Student: How does a small helical protein grip a surface where greasy side chains lie among charged ones? The target is a FlgO domain-containing protein from Pseudomonadota: MMRSYHFARWAVAMLLAGALLSGCATTRSEVNDGDLVVASYTAADQLVAGAPWLLTESQPVLVASLANINALENSSAFGRIASEQLSSRLAQKGLTVIEMKMRKNVFIENDSGEFVLSRQVRDLSRAHNATAVLAGTYAVGRDTVFVNTRLIRVLDGVVLASYDYTLPIGPNTRSLLVTQ

The starting minibinder is: SNVGSMSAATFIGTIYFVWKILIRGNDGDIQKAINFLESLLPRANDDQREVIERTIEYLRRRQ

Computed backbone of the complex, before any changes:
Amino acid sequence: MMRSYHFARWAVAMLLAGALLSGCATTRSEVNDGDLVVASYTAADQLVAGAPWLLTESQPVLVASLANINALENSSAFGRIASEQLSSRLAQKGLTVIEMKMRKNVFIENDSGEFVLSRQVRDLSRAHNATAVLAGTYAVGRDTVFVNTRLIRVLDGVVLASYDYTLPIGPNTRSLLVTQ
Amino acid sequence: SNVGSMSAATFIGTIYFVWKILIRGNDGDIQKAINFLESLLPRANDDQREVIERTIEYLRRRQ
Repeated sequence: MMRSYHFARWAVAMLLAGALLSGCATTRSEVNDGDLVVASYTAADQLVAGAPWLLTESQPVLVASLANINALENSSAFGRIASEQLSSRLAQKGLTVIEMKMRKNVFIENDSGEFVLSRQVRDLSRAHNATAVLAGTYAVGRDTVFVNTRLIRVLDGVVLASYDYTLPIGPNTRSLLVTQ
Repeated sequence: SNVGSMSAATFIGTIYFVWKILIRGNDGDIQKAINFLESLLPRANDDQREVIERTIEYLRRRQ
């Protein structure tokens, strides 16, 4: 990129997202929480829209807790609650959802250097006849959480759909991020 | 600087790429991820900088 003027147009999009999540602009010391339920439900809706056969063909989906990019081995209340809200919305839409209690990474590197789904994910998928996994990560900035969600085909690891969003870190979001 | 900070979408995609490298844990790939993240710092806003610096620290501990 270049392009201060390109960024100005995208800044309008970010301002609209900020207004949706927090309303009025706030100072750093008074950052208000975004609506995690709305963000999670929107993400679930967009992911299913990108892979509509999961609904029309009644294919089950595995859902993993969102992982903190800087603490992959640890869970937080934020990652668990966000994934539970994603699961709730998918179930509301009529999907069969299997929540995974993963203690190991969703992806591993195979002998040829390619990233593939872990054996645990593949075994659970087979046991439940699931063809896709909802997985994701979040990164904690100073005042913003950056969230990545993806539906991944179990067979070959292809990303079927993705949805990214941000949330301001107000007091409740901060509490969820620090709570294990 | 104010000029040209990354969009949220671009930044999130970058962090996902780094996460894939973290899964591998290979020292050579970890150093490449650190170098890449350092190259992004001139374009990072405060939130992005916080994430980048924490991620570099985490990657260094995994070497």

Tutor: It must cover nonpolar patches without stranding charges away from water. Its first and third helices face the target's strands and loops. Every structure and change in binding here is a prediction, with no measurement behind it. Residues numbered up to 63 are the binder's, and all higher numbers we discuss are the target's. Each variant is compared with its parent, the best design so far.

Student: Take Ser5Ile, Trp19Glu and Thr55Leu. Ser5 has no steady contact, Trp19 covers Ile69, Leu72, Phe107 and Thr137, and Thr55 hydrogen-bonds to Asn70.

Tutor: The calculation is about neutral, so the parent stays. Glu19 forms a salt bridge with Arg150, Leu55 meets Ile69, and Ile5 finds no partner. Gains and losses may cancel.

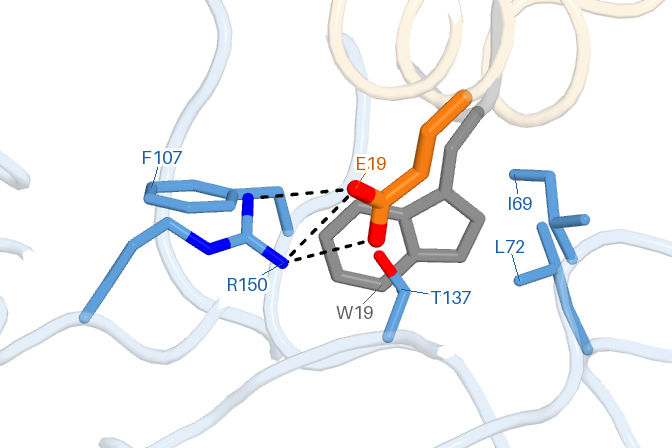
Binder Trp19Glu near target Ile69, Phe107 and Arg150, with the old side chain gray, the new one orange and target residues blue. In every panel, a dashed line is a polar contact in that particular model; only those that persist from model to model count as bonds in the text.

Student: What about Arg62Asn? Arg62 only grazes Leu72 and Glu73.

Tutor: Predicted binding is essentially unchanged, and Arg62 stays. Asn62 makes no steady contact, suggesting those touches matter little.

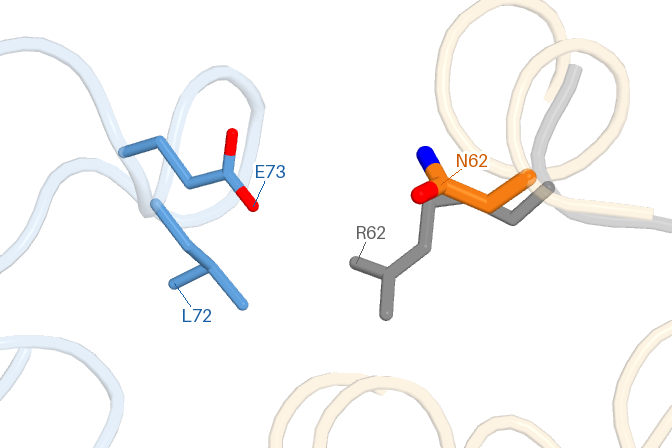
Arg62Asn beside target Leu72 and Glu73.

Student: And Lys20Glu, Ile21Ser and Tyr58Phe? Lys20 rests on Phe115, which Ile21 brushes. Tyr58 lies against Asn70 and Ala71 and hydrogen-bonds to Glu73.

Tutor: They are disfavored by the calculation and dropped. No reliable pose emerges, leaving the cause unclear.

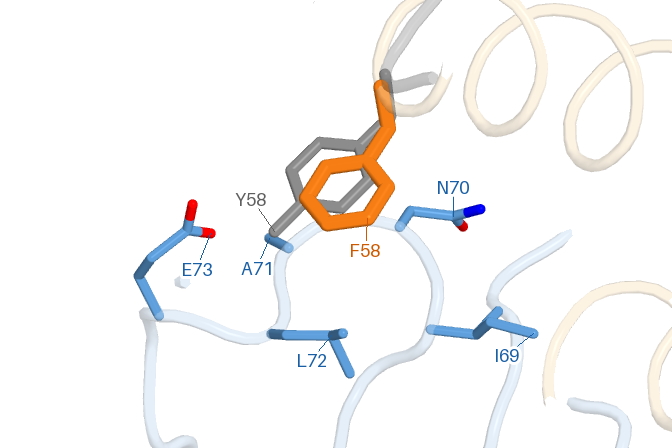
Tyr58Phe near target Asn70, Ala71 and Glu73.

Student: Consider Thr10Glu, Ile12Phe and Arg24Lys. Thr10 has no steady partner, Ile12 contacts Phe146 and Asp164, and Arg24 lies on Phe115 and pairs with Glu109.

Tutor: This variant is computed to be favorable and becomes the parent. Phe12 additionally reaches Tyr165 and Thr166, Lys24 loses the salt bridge, and Glu10 stays uninvolved. The broad ring plausibly covers the strands better, though its contribution isn't isolated.

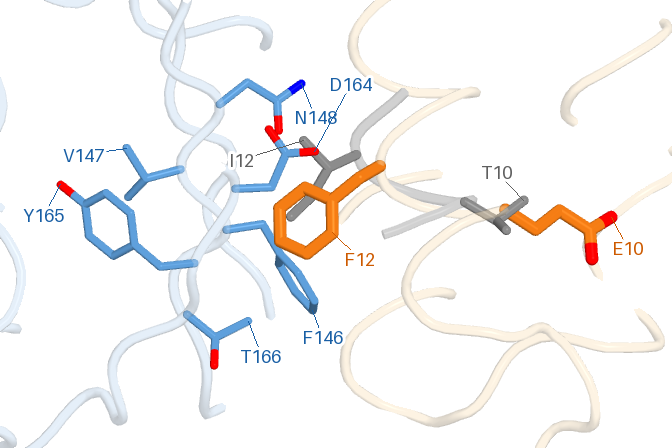
Ile12Phe and Thr10Glu, with target Phe146, Asp164, Tyr165 and Thr166.

Student: From there, Phe12Met, Ile15Val and Lys24Arg? Phe12 spans that strand patch, Ile15 touches Phe146, and Lys24 skims Glu109 and Phe115.

Tutor: The calculation disfavors them, so the parent stands. Met12 gains Val147 and a backbone hydrogen bond to Asn148 but loses Tyr165 and Thr166. Val15 touches Ile69 instead, and Arg24 still only skims. Slimmer side chains may fill this surface less well, despite a new Arg62–Glu73 salt bridge.

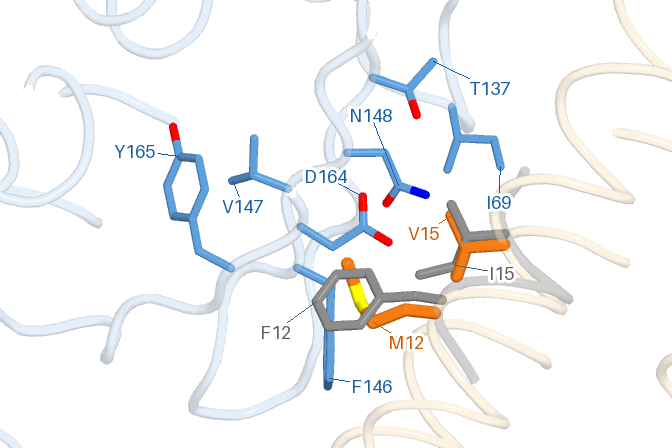
Phe12Met and Ile15Val near target Ile69, Phe146 and Asn148.

Student: Suppose Phe12His, Val18Ala and Asp47Leu. Phe12 covers the strands and Val18 touches Ile69. Asp47 hydrogen-bonds to the backbone of Arg142, Asp143 and Thr144, and to Thr144's side chain.

Tutor: That set is strongly disfavored by the calculation and discarded, with no dependable pose. Leucine's side chain cannot accept those hydrogen bonds, though the other substitutions may also hurt.

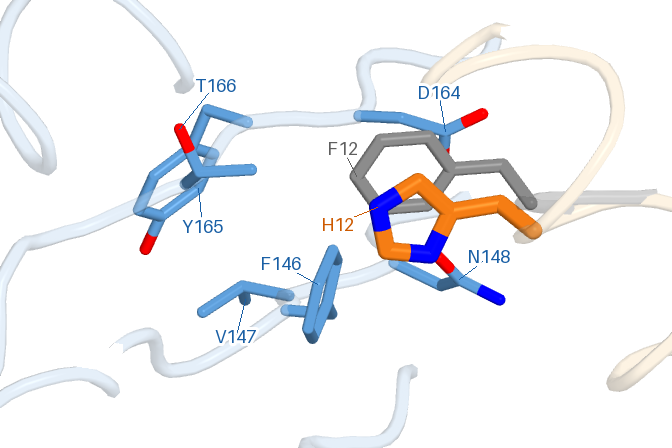
Phe12His laid onto the parent's pose, by target Phe146 and Tyr165.

Student: What does Arg54Gln do? Arg54 lies against Asn70 and Val140.

Tutor: It is computed to be unfavorable, so Arg54 remains. Gln54 hardly reaches either residue, and Tyr58 loses a hydrogen bond to Leu72's backbone. In this parent, those losses apparently outweigh a new Lys24–Glu109 salt bridge.

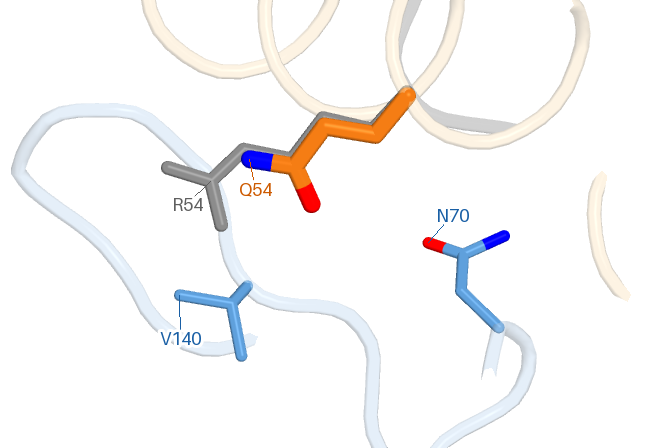
Arg54Gln beside target Asn70 and Val140.

Student: And Trp19Glu alone? Trp19 now covers Ile69, Leu72, Phe107, Gly136 and Thr137.

Tutor: The calculation favors it, and it is carried forward. Glu19 keeps Ile69 and Thr137 and pairs with Arg150, while Tyr58 gains Ile69. Matching that charge seems worth more here than the ring's coverage. The earlier neutral result involved other substitutions and a different parent.

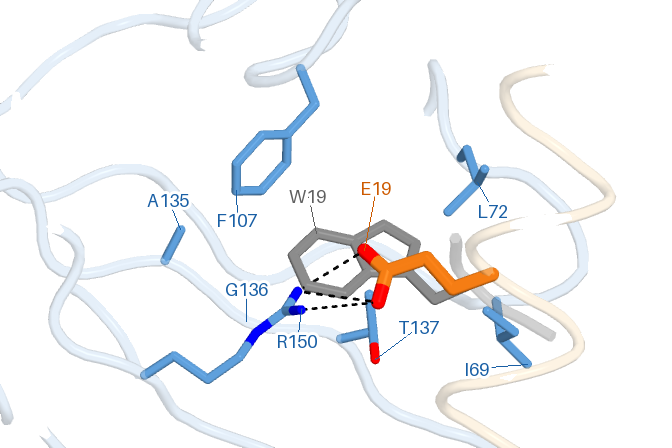
Trp19Glu among target Ile69, Thr137 and Arg150.

Student: How about Tyr16Phe, Lys24Ala and Asp47Tyr? Tyr16 leans on Arg150. Lys24 contacts Glu109, Phe115 and Gly113's backbone, and Asp47 holds its hydrogen-bond network.

Tutor: The variant is computed to be highly unfavorable and is set aside. Its pose is uncertain, but both Asp47 replacements accompany large losses. I infer that the backbone there wants a compact acceptor, even with the negative Asp143 nearby.

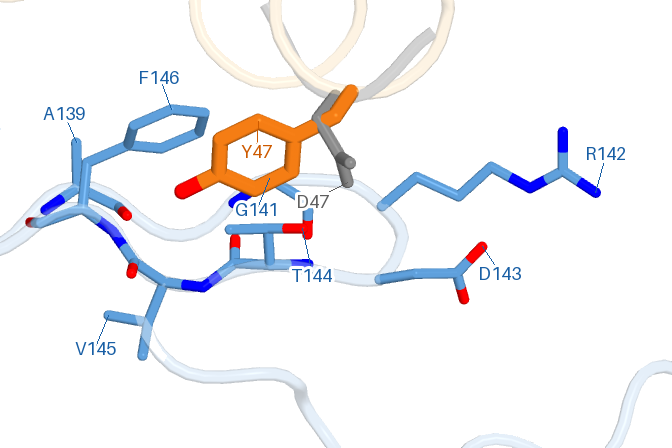
Asp47Tyr laid onto the parent's pose, by target Arg142, Asp143 and Thr144.

Student: Take Thr14Val, Ile15Leu and Thr55Leu. Thr14 lacks steady contacts, Ile15 touches Ile69 and Phe146, and Thr55 hydrogen-bonds to Asn70.

Tutor: Favored by the calculation, these form the new parent. Leu15 meets Ile69 and Ala139, and Leu55 also settles on Ile69, which Glu19 leaves. Val14 makes no steady contact. Enclosing Ile69 with hydrocarbon may repay the lost hydrogen bond.

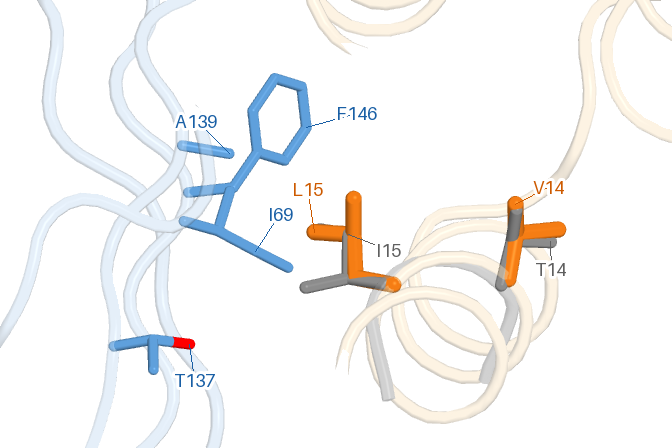
Ile15Leu and Thr14Val, with target Ile69, Ala139 and Phe146.

Student: What of Ala8Asn and Asn45Asp? Neither original residue steadily touches the target.

Tutor: The pair is computed to be favorable and is kept. Asn8 brushes Phe146 and Thr166, Asp45 stays clear, and Tyr58 trades Ala71 contact for a hydrogen bond to Asn70's backbone. These small shifts don't clearly explain the gain.

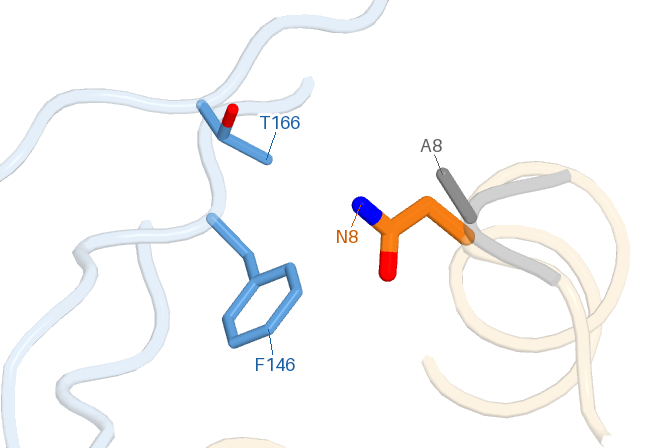
Ala8Asn near target Phe146 and Thr166.

Student: And Glu50Tyr? Glu50 lies against Gly141 and Arg142.

Tutor: The calculation shows little preference, so the parent stays. Tyr50 touches the same pair, apparently offering no advantage alone, although Tyr58 gains Ile69.

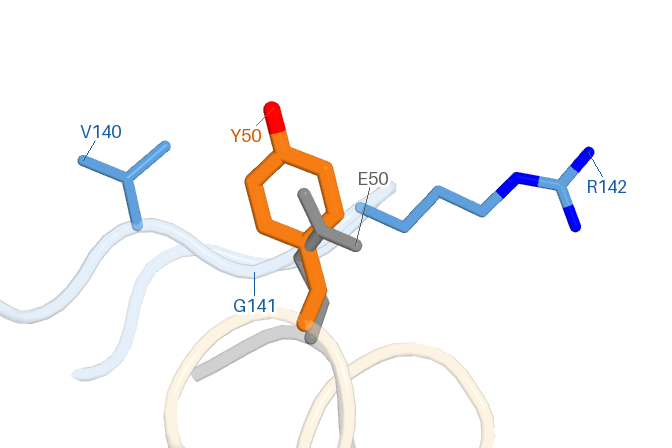
Glu50Tyr against target Gly141 and Arg142.

Student: What if Glu50Tyr comes with Arg54Asn and Tyr58Leu? Glu50 sits as before, while Arg54 and Tyr58 both hydrogen-bond with Asn70.

Tutor: Together they are favored by the calculation and adopted. Tyr50 now also reaches Val140, Asn54 grazes Asn70, Leu58 rests on it, and Glu19 gains Leu72. Perhaps shortening residue 54 pays when a ring takes over Val140, which Gln54 left largely uncovered.

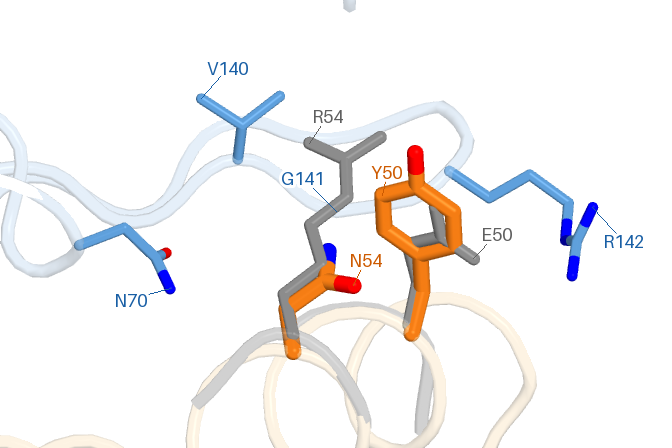
Glu50Tyr and Arg54Asn near target Asn70, Val140 and Arg142.

Student: Consider Leu22Asn, Tyr50His and Asn54Ser. Leu22 brushes Ile69 and Leu72, Tyr50 covers Val140 through Arg142, and Asn54 grazes Asn70.

Tutor: This combination is computed to be unfavorable and is dropped. His50 misses Val140, Asn22 and Glu19 lose Leu72, and Ser54 still grazes Asn70. Reduced nonpolar coverage is a plausible cause.

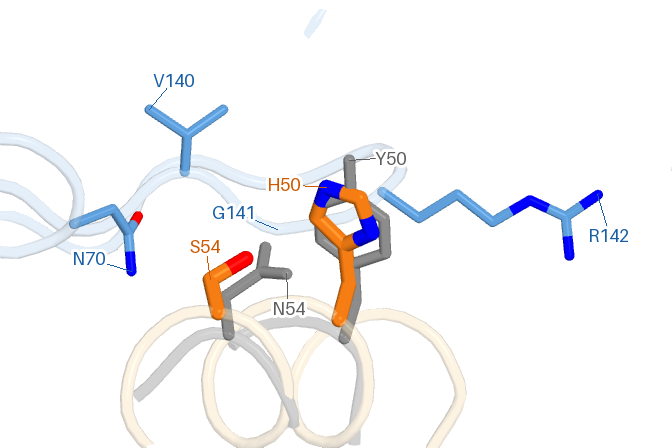
Tyr50His and Asn54Ser near target Asn70, Val140 and Gly141.

Student: And Leu15Glu, Tyr50Val and Val51Tyr? Leu15 touches Ile69 and Ala139, Tyr50 covers Val140 through Arg142, and Val51 sits against Ala139 and Phe146.

Tutor: The calculation disfavors them heavily, and no trustworthy pose remains. Burying a charge at 15 or crowding position 51 could be responsible.

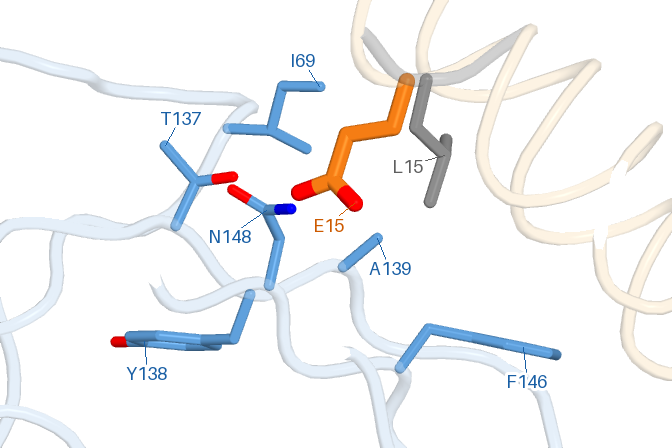
Leu15Glu laid onto the parent's pose, by target Ile69, Ala139 and Phe146.

Student: Which design comes out best overall?

Tutor: The parent that gained Tyr50, Asn54 and Leu58. It is strongly favored over the start by the calculation, with a confidently modelled interface: SNVGSMSNAEFFGVLYFVEKILIKGNDGDIQKAINFLESLLPRADDDQRYVIENLIELLRRRQ

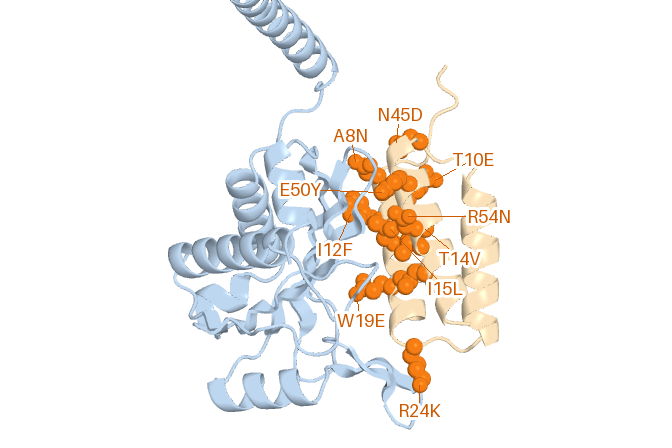
The final complex, with the target pale blue, the binder pale orange and side chains differing from the start as orange spheres.

Student: So what does this target want?

Tutor: The predictions favor a nonpolar center: Phe11 and Phe12 on Phe146, leucines at 15 and 55 around Ile69, and compact Val51 by Ala139. Around it, they favor Glu19 paired with Arg150, Asp47 accepting backbone hydrogen bonds, and Tyr50 over Val140 in company with Asn54 and Leu58. Tyr16 stays on Arg150, and Lys20, Ile23 and Lys24 cover Phe115. They caution against replacing Asp47, losing the rings at 12 or 50 or swapping them for histidine, putting charge at 15, or adding bulk at 51, though each warning rests on substitutions made in combination.